# Side Chains at the Interface of a Nanobody and an SCP2 Domain

A leucine on one of the target's helices lay at the center of this site, touched by both CDR1 and CDR2 of the starting nanobody. The target was an SCP2 domain-containing protein from Micromonosporaceae.

Target sequence: MSEATTAFFKDLERRGYEPLLMKTTGTVRFDLHEGAHTTHWFVRIDRGQLRVSREDLKADATIGLSPALFEELAAGRKHGIAASLRGDLTVSGDPRLFVQVERLFPGDPHSRGPRPAFEREVR

Starting nanobody: QLQLVESGGGLVQAGGSMRLSCAASRNIAYYVVGWHRQAPGKQRELVAKIFLGYADYADSVKGRFTISRDNTKNTVYLQMNSLKVEDTAVYYCAAGELNSPAKYWGQGTQVTVSS

That leucine, L85, belonged to a nonpolar helical surface along with target I81, P95, F98 and V99. Beside it, CDR3 met a loop and strand comprising target L89, T90 and V91. Numbering runs sequentially along each chain and follows no antibody scheme.

Every structure and outcome here reflects how a computational model saw the complex, and none was measured in a laboratory. Each trial was compared with the baseline, the best design up to that point.

## 1. F to R at position 51

Changing F to R at position 51, in CDR2, caused a large predicted loss. F51 had rested against target I81, L85 and V99, whereas the variant could not be placed reliably. Burying a charge among those nonpolar side chains was probably costly. The starting design remained the baseline.

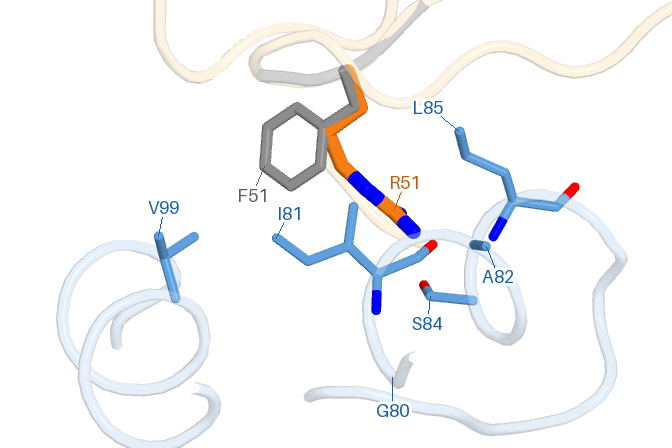
F (gray) to R (orange) at position 51, with the variant laid onto the earlier pose near target I81, L85 and V99 (blue). Here and below, any dashes link polar atoms that lie close in one sampled model; the text counts only contacts that most of the models share.

## 2. Y to E at position 54

With Y to E at position 54, also in CDR2, the ranking hardly moved, and the baseline stood. Y54 had hydrogen-bonded to target H79 and leaned on H79 and I81; glutamate touched I81 and A82. Binder F51 also lost target V99, and binder N99 its hydrogen bond to target S84. The contacts did not explain why these losses were tolerated.

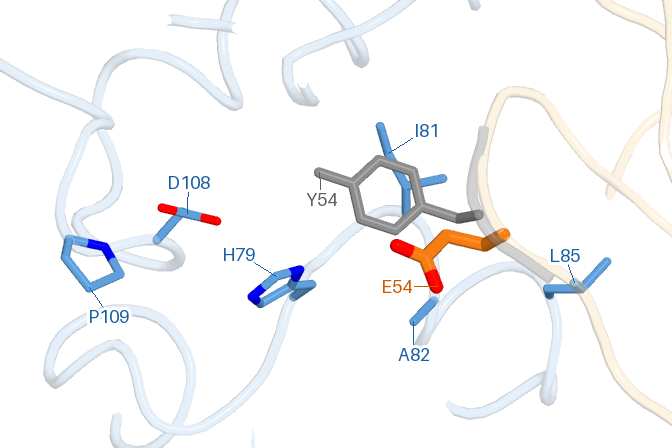
Y to E at position 54, beside target H79, I81 and A82.

## 3. D to V at position 56

The CDR2 substitution D to V at position 56 scored about level with the baseline and was not kept. Aspartate had only grazed target L85 and R86, while valine settled against L85. A small nonpolar contact apparently added too little to matter.

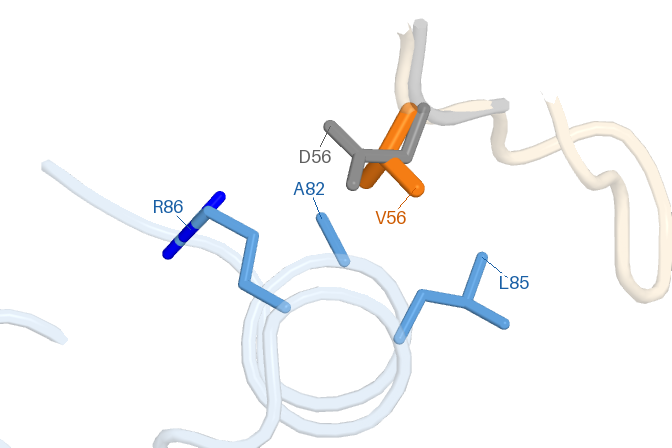
D to V at position 56, with target A82, L85 and R86.

## 4. L to W at position 52

The modelled interaction got stronger with L to W at position 52. Both side chains reached from CDR2 to target V99, and the binder shifted its pose. The broad indole ring may have covered this nonpolar spot more fully, though it gained no new partner. W52 entered the baseline.

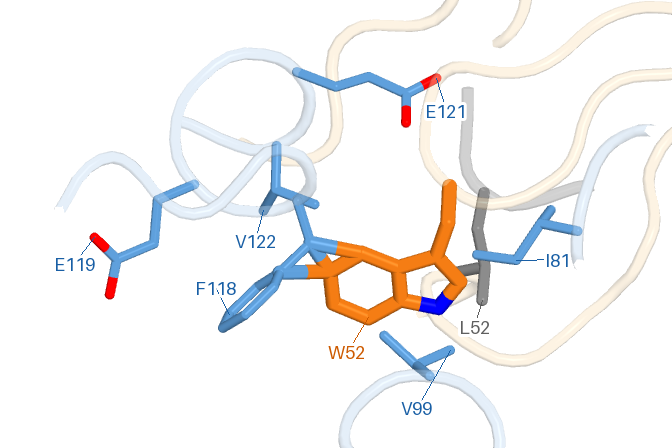
L to W at position 52, near target I81, V99, E121 and V122.

## 5. Y to D at position 30

In CDR1, Y to D at position 30 ranked lower and was dropped. Tyrosine had stretched across target P95, R96 and V99. In an altered pose, aspartate formed a salt bridge with R96 but left P95 and V99. The charge pair seemingly could not repay the loss of the ring's packing.

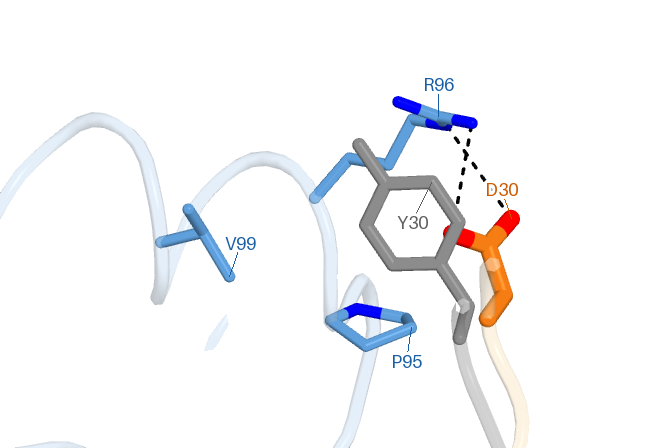
Y to D at position 30, facing target P95, R96 and V99.

## 6. K to M at position 49

The predicted effect of K to M at position 49 was negative, so lysine stayed. This CDR2 residue had both touched target L85 and donated a hydrogen bond to its backbone. Methionine preserved the packing as the pose moved, but its side chain has no donor, which likely accounted for the loss.

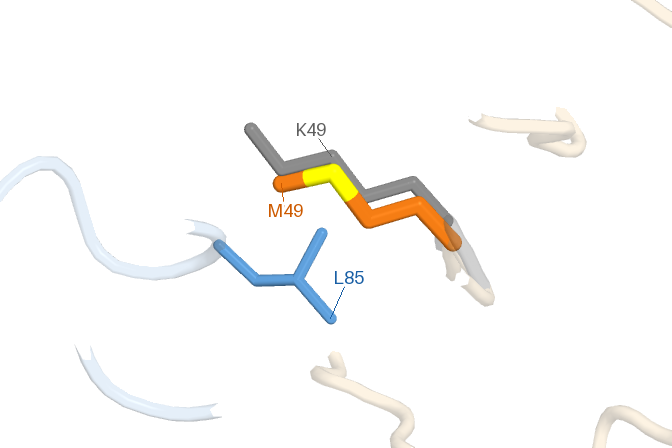
K to M at position 49, next to target L85.

## 7. Y to I at position 30 and Y to M at position 54

Together, Y to I at position 30 and Y to M at position 54 scored far below the baseline, and neither was kept. The binder shifted, with I30 retaining target P95 and R96 but losing V99. M54 still lay against target H79, I81 and A82, without the hydrogen bond to H79. Glutamate's earlier tolerance at 54 cast suspicion on position 30, but neither substitution was tested alone.

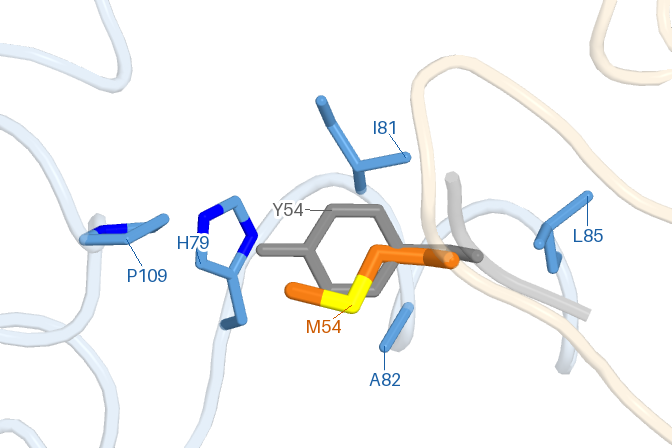
Y to M at position 54, among target H79, I81 and A82.

## 8. W to I at position 52 and L to F at position 98

Pairing W to I at position 52 with L to F at position 98 weakened the modelled interaction, and the baseline stood. I52 gave up target V99 and only brushed I81. In CDR3, the new phenylalanine kept leucine's contacts with target S84, V91 and F98 and added P95.

As the pose changed, binder Y30 lost target P95 and binder V32 lost target L85. Binder N99 gained packing against target V91 but lost its hydrogen bond to the L89 backbone. Either a smaller residue at 52 or crowding at 98 could have been responsible.

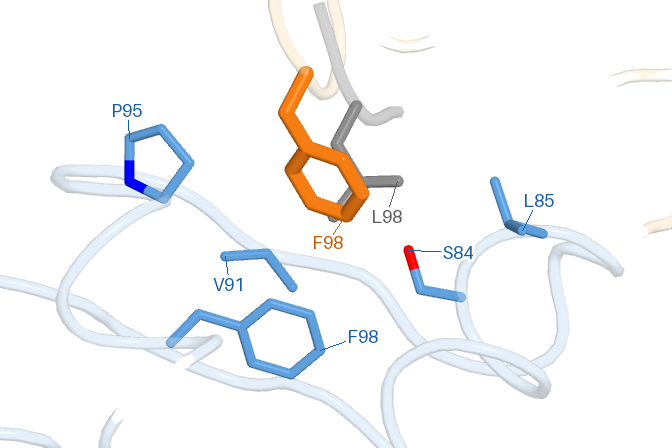
L to F at binder position 98, with target S84, V91, P95 and F98.

## 9. Y to A at position 30 and F to Y at position 51

Combining Y to A at position 30 with F to Y at position 51 brought a large predicted loss, and both were discarded. The original rings had covered target P95, R96 and V99, and I81, L85 and V99, respectively. No dependable pose emerged for the variant. Removing one ring and adding a hydroxyl to the other were both plausible costs, but could not be separated.

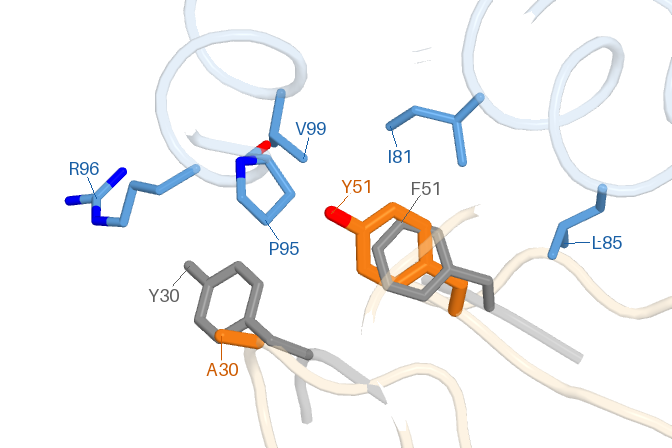
Y to A at position 30 and F to Y at position 51, with target I81, L85, P95, R96 and V99.

## 10. Y to W at position 30

Y to W at position 30 made no clear difference to the prediction, so tyrosine remained. Despite a shift in pose, tryptophan met the same target residues, P95, R96 and V99. This surface appeared to accept a larger aromatic ring without rewarding it.

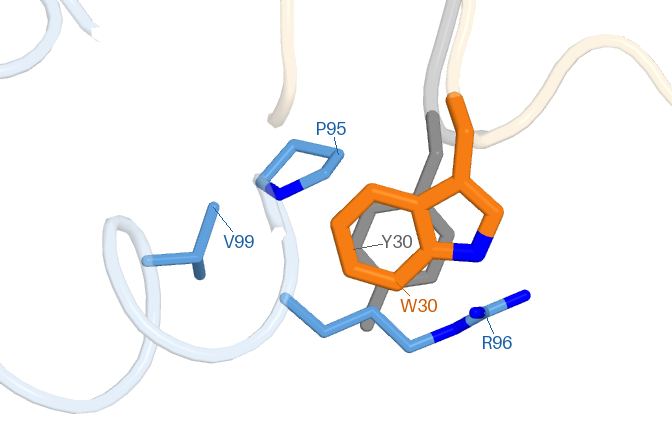
Y to W at position 30, alongside target P95, R96 and V99.

## 11. N to L at position 99

The modelled interaction became much weaker with N to L at position 99, in CDR3. Asparagine had hydrogen-bonded to target S84 and the backbone of L89 and V91 while touching T90. In the repositioned binder, leucine kept only T90. Since the two side chains are similar in size, the missing amide was the likely cause. N99 was retained.

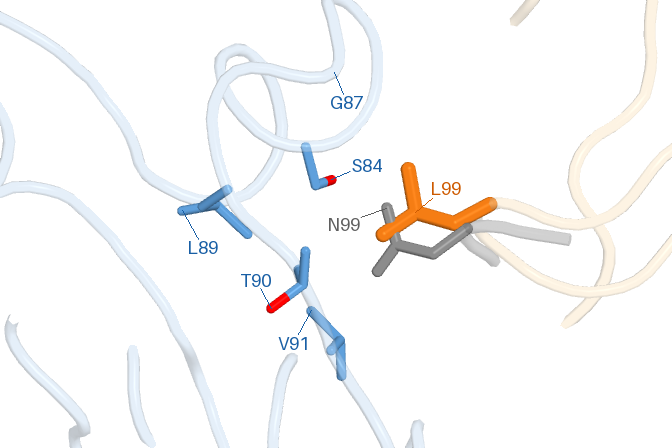
N to L at position 99, near target S84, L89, T90 and V91.

## 12. G to R at position 53

A variant with G to R at position 53 scored below the baseline and was set aside. The CDR2 glycine had made no consistent target contact, and arginine merely skimmed target H110 in a changed pose. Glycine permits backbone angles that other residues resist, so the loop's shape may have suffered.

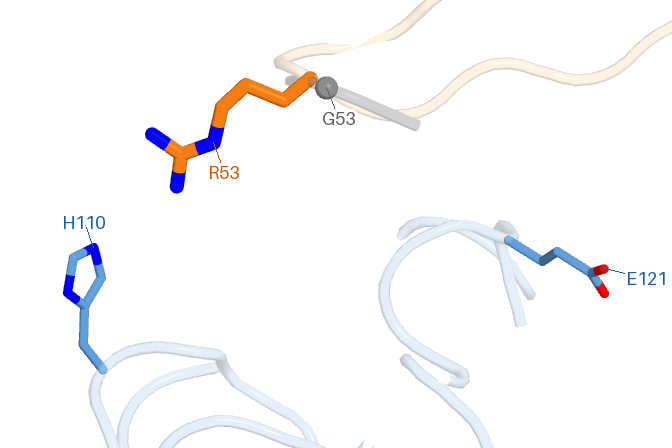
G to R at position 53, with target H110 and E121.

## 13. D to Y at position 56

D to Y at position 56 produced a predicted gain. Where aspartate had scarcely reached target L85 and R86, tyrosine packed against both, and the pose adjusted. A ring can lie along both leucine and arginine, a reach that might explain why it helped where valine had not. Y56 joined W52 in the baseline.

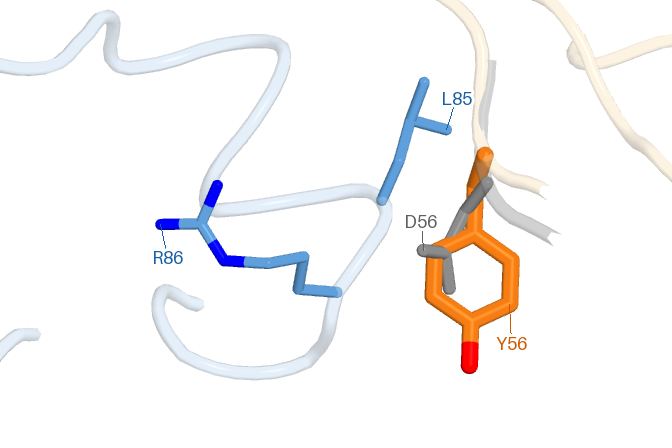
D to Y at position 56, beside target L85 and R86.

## 14. Y to F at position 30

The predicted effect of Y to F at position 30 was roughly neutral, leaving the baseline unchanged. Y30 contacted target P95 and R96 in this background, and phenylalanine did likewise. Taken with the tryptophan result, this suggested that the ring mattered more than its hydroxyl.

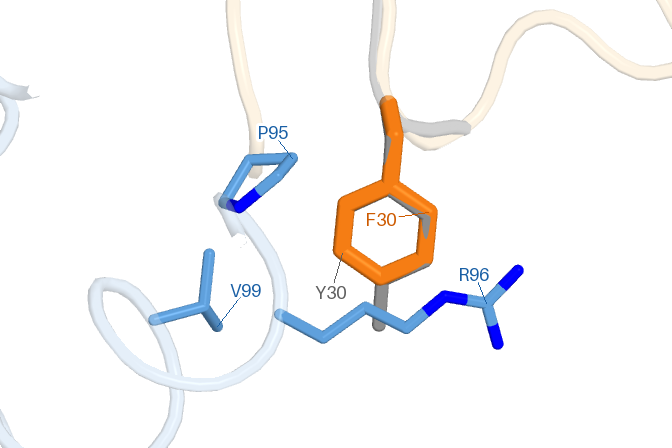
Y to F at position 30, with target P95, R96 and V99.

## 15. Y to H at position 57

The design ranked lower after Y to H at position 57, in CDR2, and tyrosine was kept. Neither residue touched the target consistently, although the pose moved. Direct contacts therefore offered no explanation.

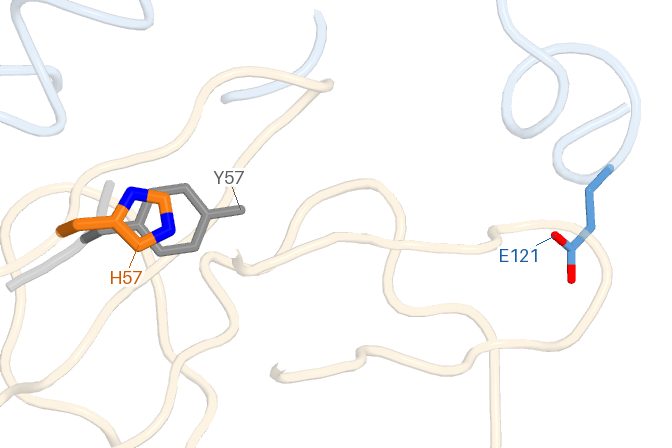
Y to H at position 57, shown with target E121.

## 16. N to L at position 99

Repeated on the baseline carrying Y56, N to L at position 99 again gave a large predicted loss. The hydrogen bonds to target S84, L89 and V91 vanished, and leucine sat against V91 and P95 in a different pose. Binder Y30, F51 and L98 lost target P95, F98 and V91, respectively. Removing the polar anchor seemed to unsettle packing across the CDRs.

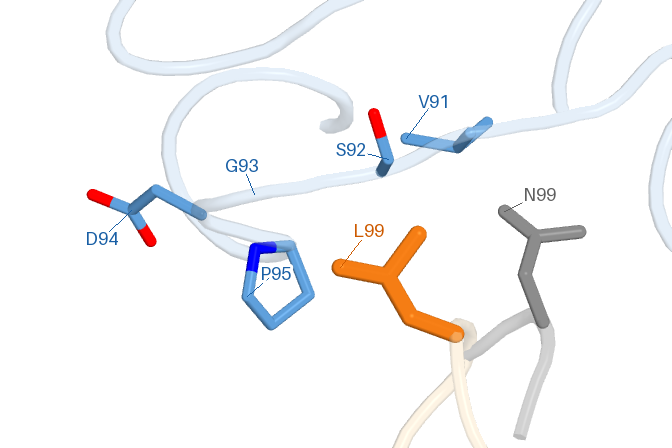
N to L at position 99, with the old binder laid onto the new pose near target V91 and P95.

## 17. W to L at position 52

Reverting W to L at position 52 scored below the baseline, so tryptophan stayed. Leucine still reached target V99, but the binder moved, separating its Y30 from target P95 and its F51 from target F98. This agreed with trial 4 and hinted that the larger ring helped seat other binder residues.

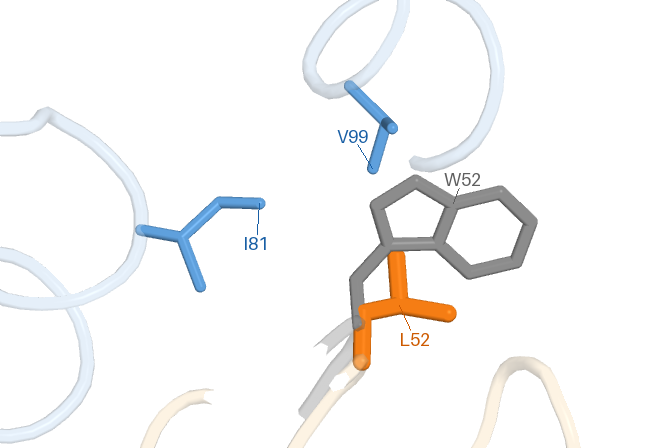
W to L at position 52, next to target I81 and V99.

## 18. A to D at position 29 and S to K at position 100

With A to D at position 29 in CDR1 and S to K at position 100 in CDR3, the design ranked higher, and both were carried forward. Neither position held a steady target contact before or after, and binder F51 lost target F98. The contacts left the gain unexplained, and neither substitution could be credited alone.

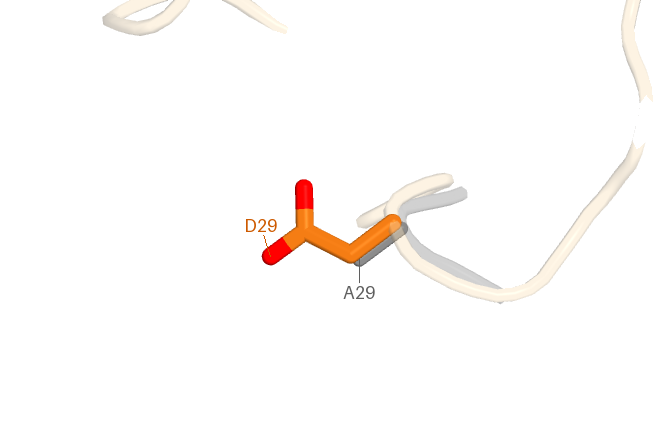
A to D at position 29, with no target residue close enough to draw.

## The resulting design

The best design came from trial 18 and ranked far above the start. It carried D29, W52, Y56 and K100, and its interface was predicted with confidence.

Final nanobody: QLQLVESGGGLVQAGGSMRLSCAASRNIDYYVVGWHRQAPGKQRELVAKIFWGYAYYADSVKGRFTISRDNTKNTVYLQMNSLKVEDTAVYYCAAGELNKPAKYWGQGTQVTVSS

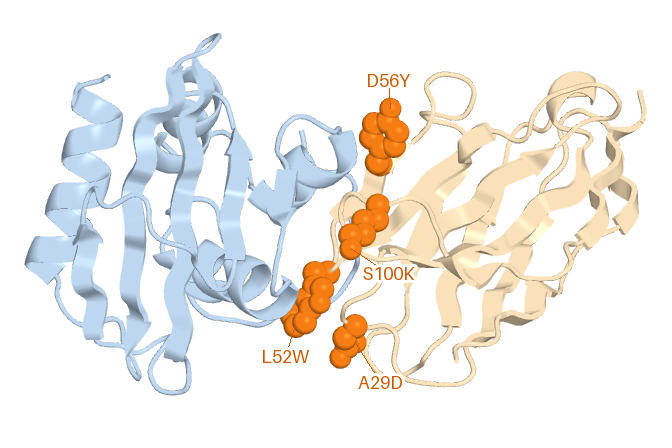
The whole final complex, with the target pale blue, the binder pale orange and side chains that differ from the start as orange spheres.

## What this target wanted from a binder

The predictions favored aromatic side chains over the target's helical surface: binder F51 against I81, L85 and V99, binder W52 against V99, and binder Y56 against L85 and R86. At position 30, facing target P95 and R96, Y, F and W served about equally. Binder V32 and L98 supplied further nonpolar packing, while position 54 tolerated glutamate.

They also favored polar groups that met the target's backbone: binder K49 at L85, and especially the amide of binder N99 at L89 and V91. Away from the main contacts, they preferred D29 and K100 as a pair, glycine over arginine at 53, and tyrosine over histidine at 57, which touched target E121 in the final model.

By these predictions, the changes to avoid were arginine at 51, giving up the ring at 30 or 52, and replacing the hydrogen-bonding side chains at 49 and 99 with nonpolar ones.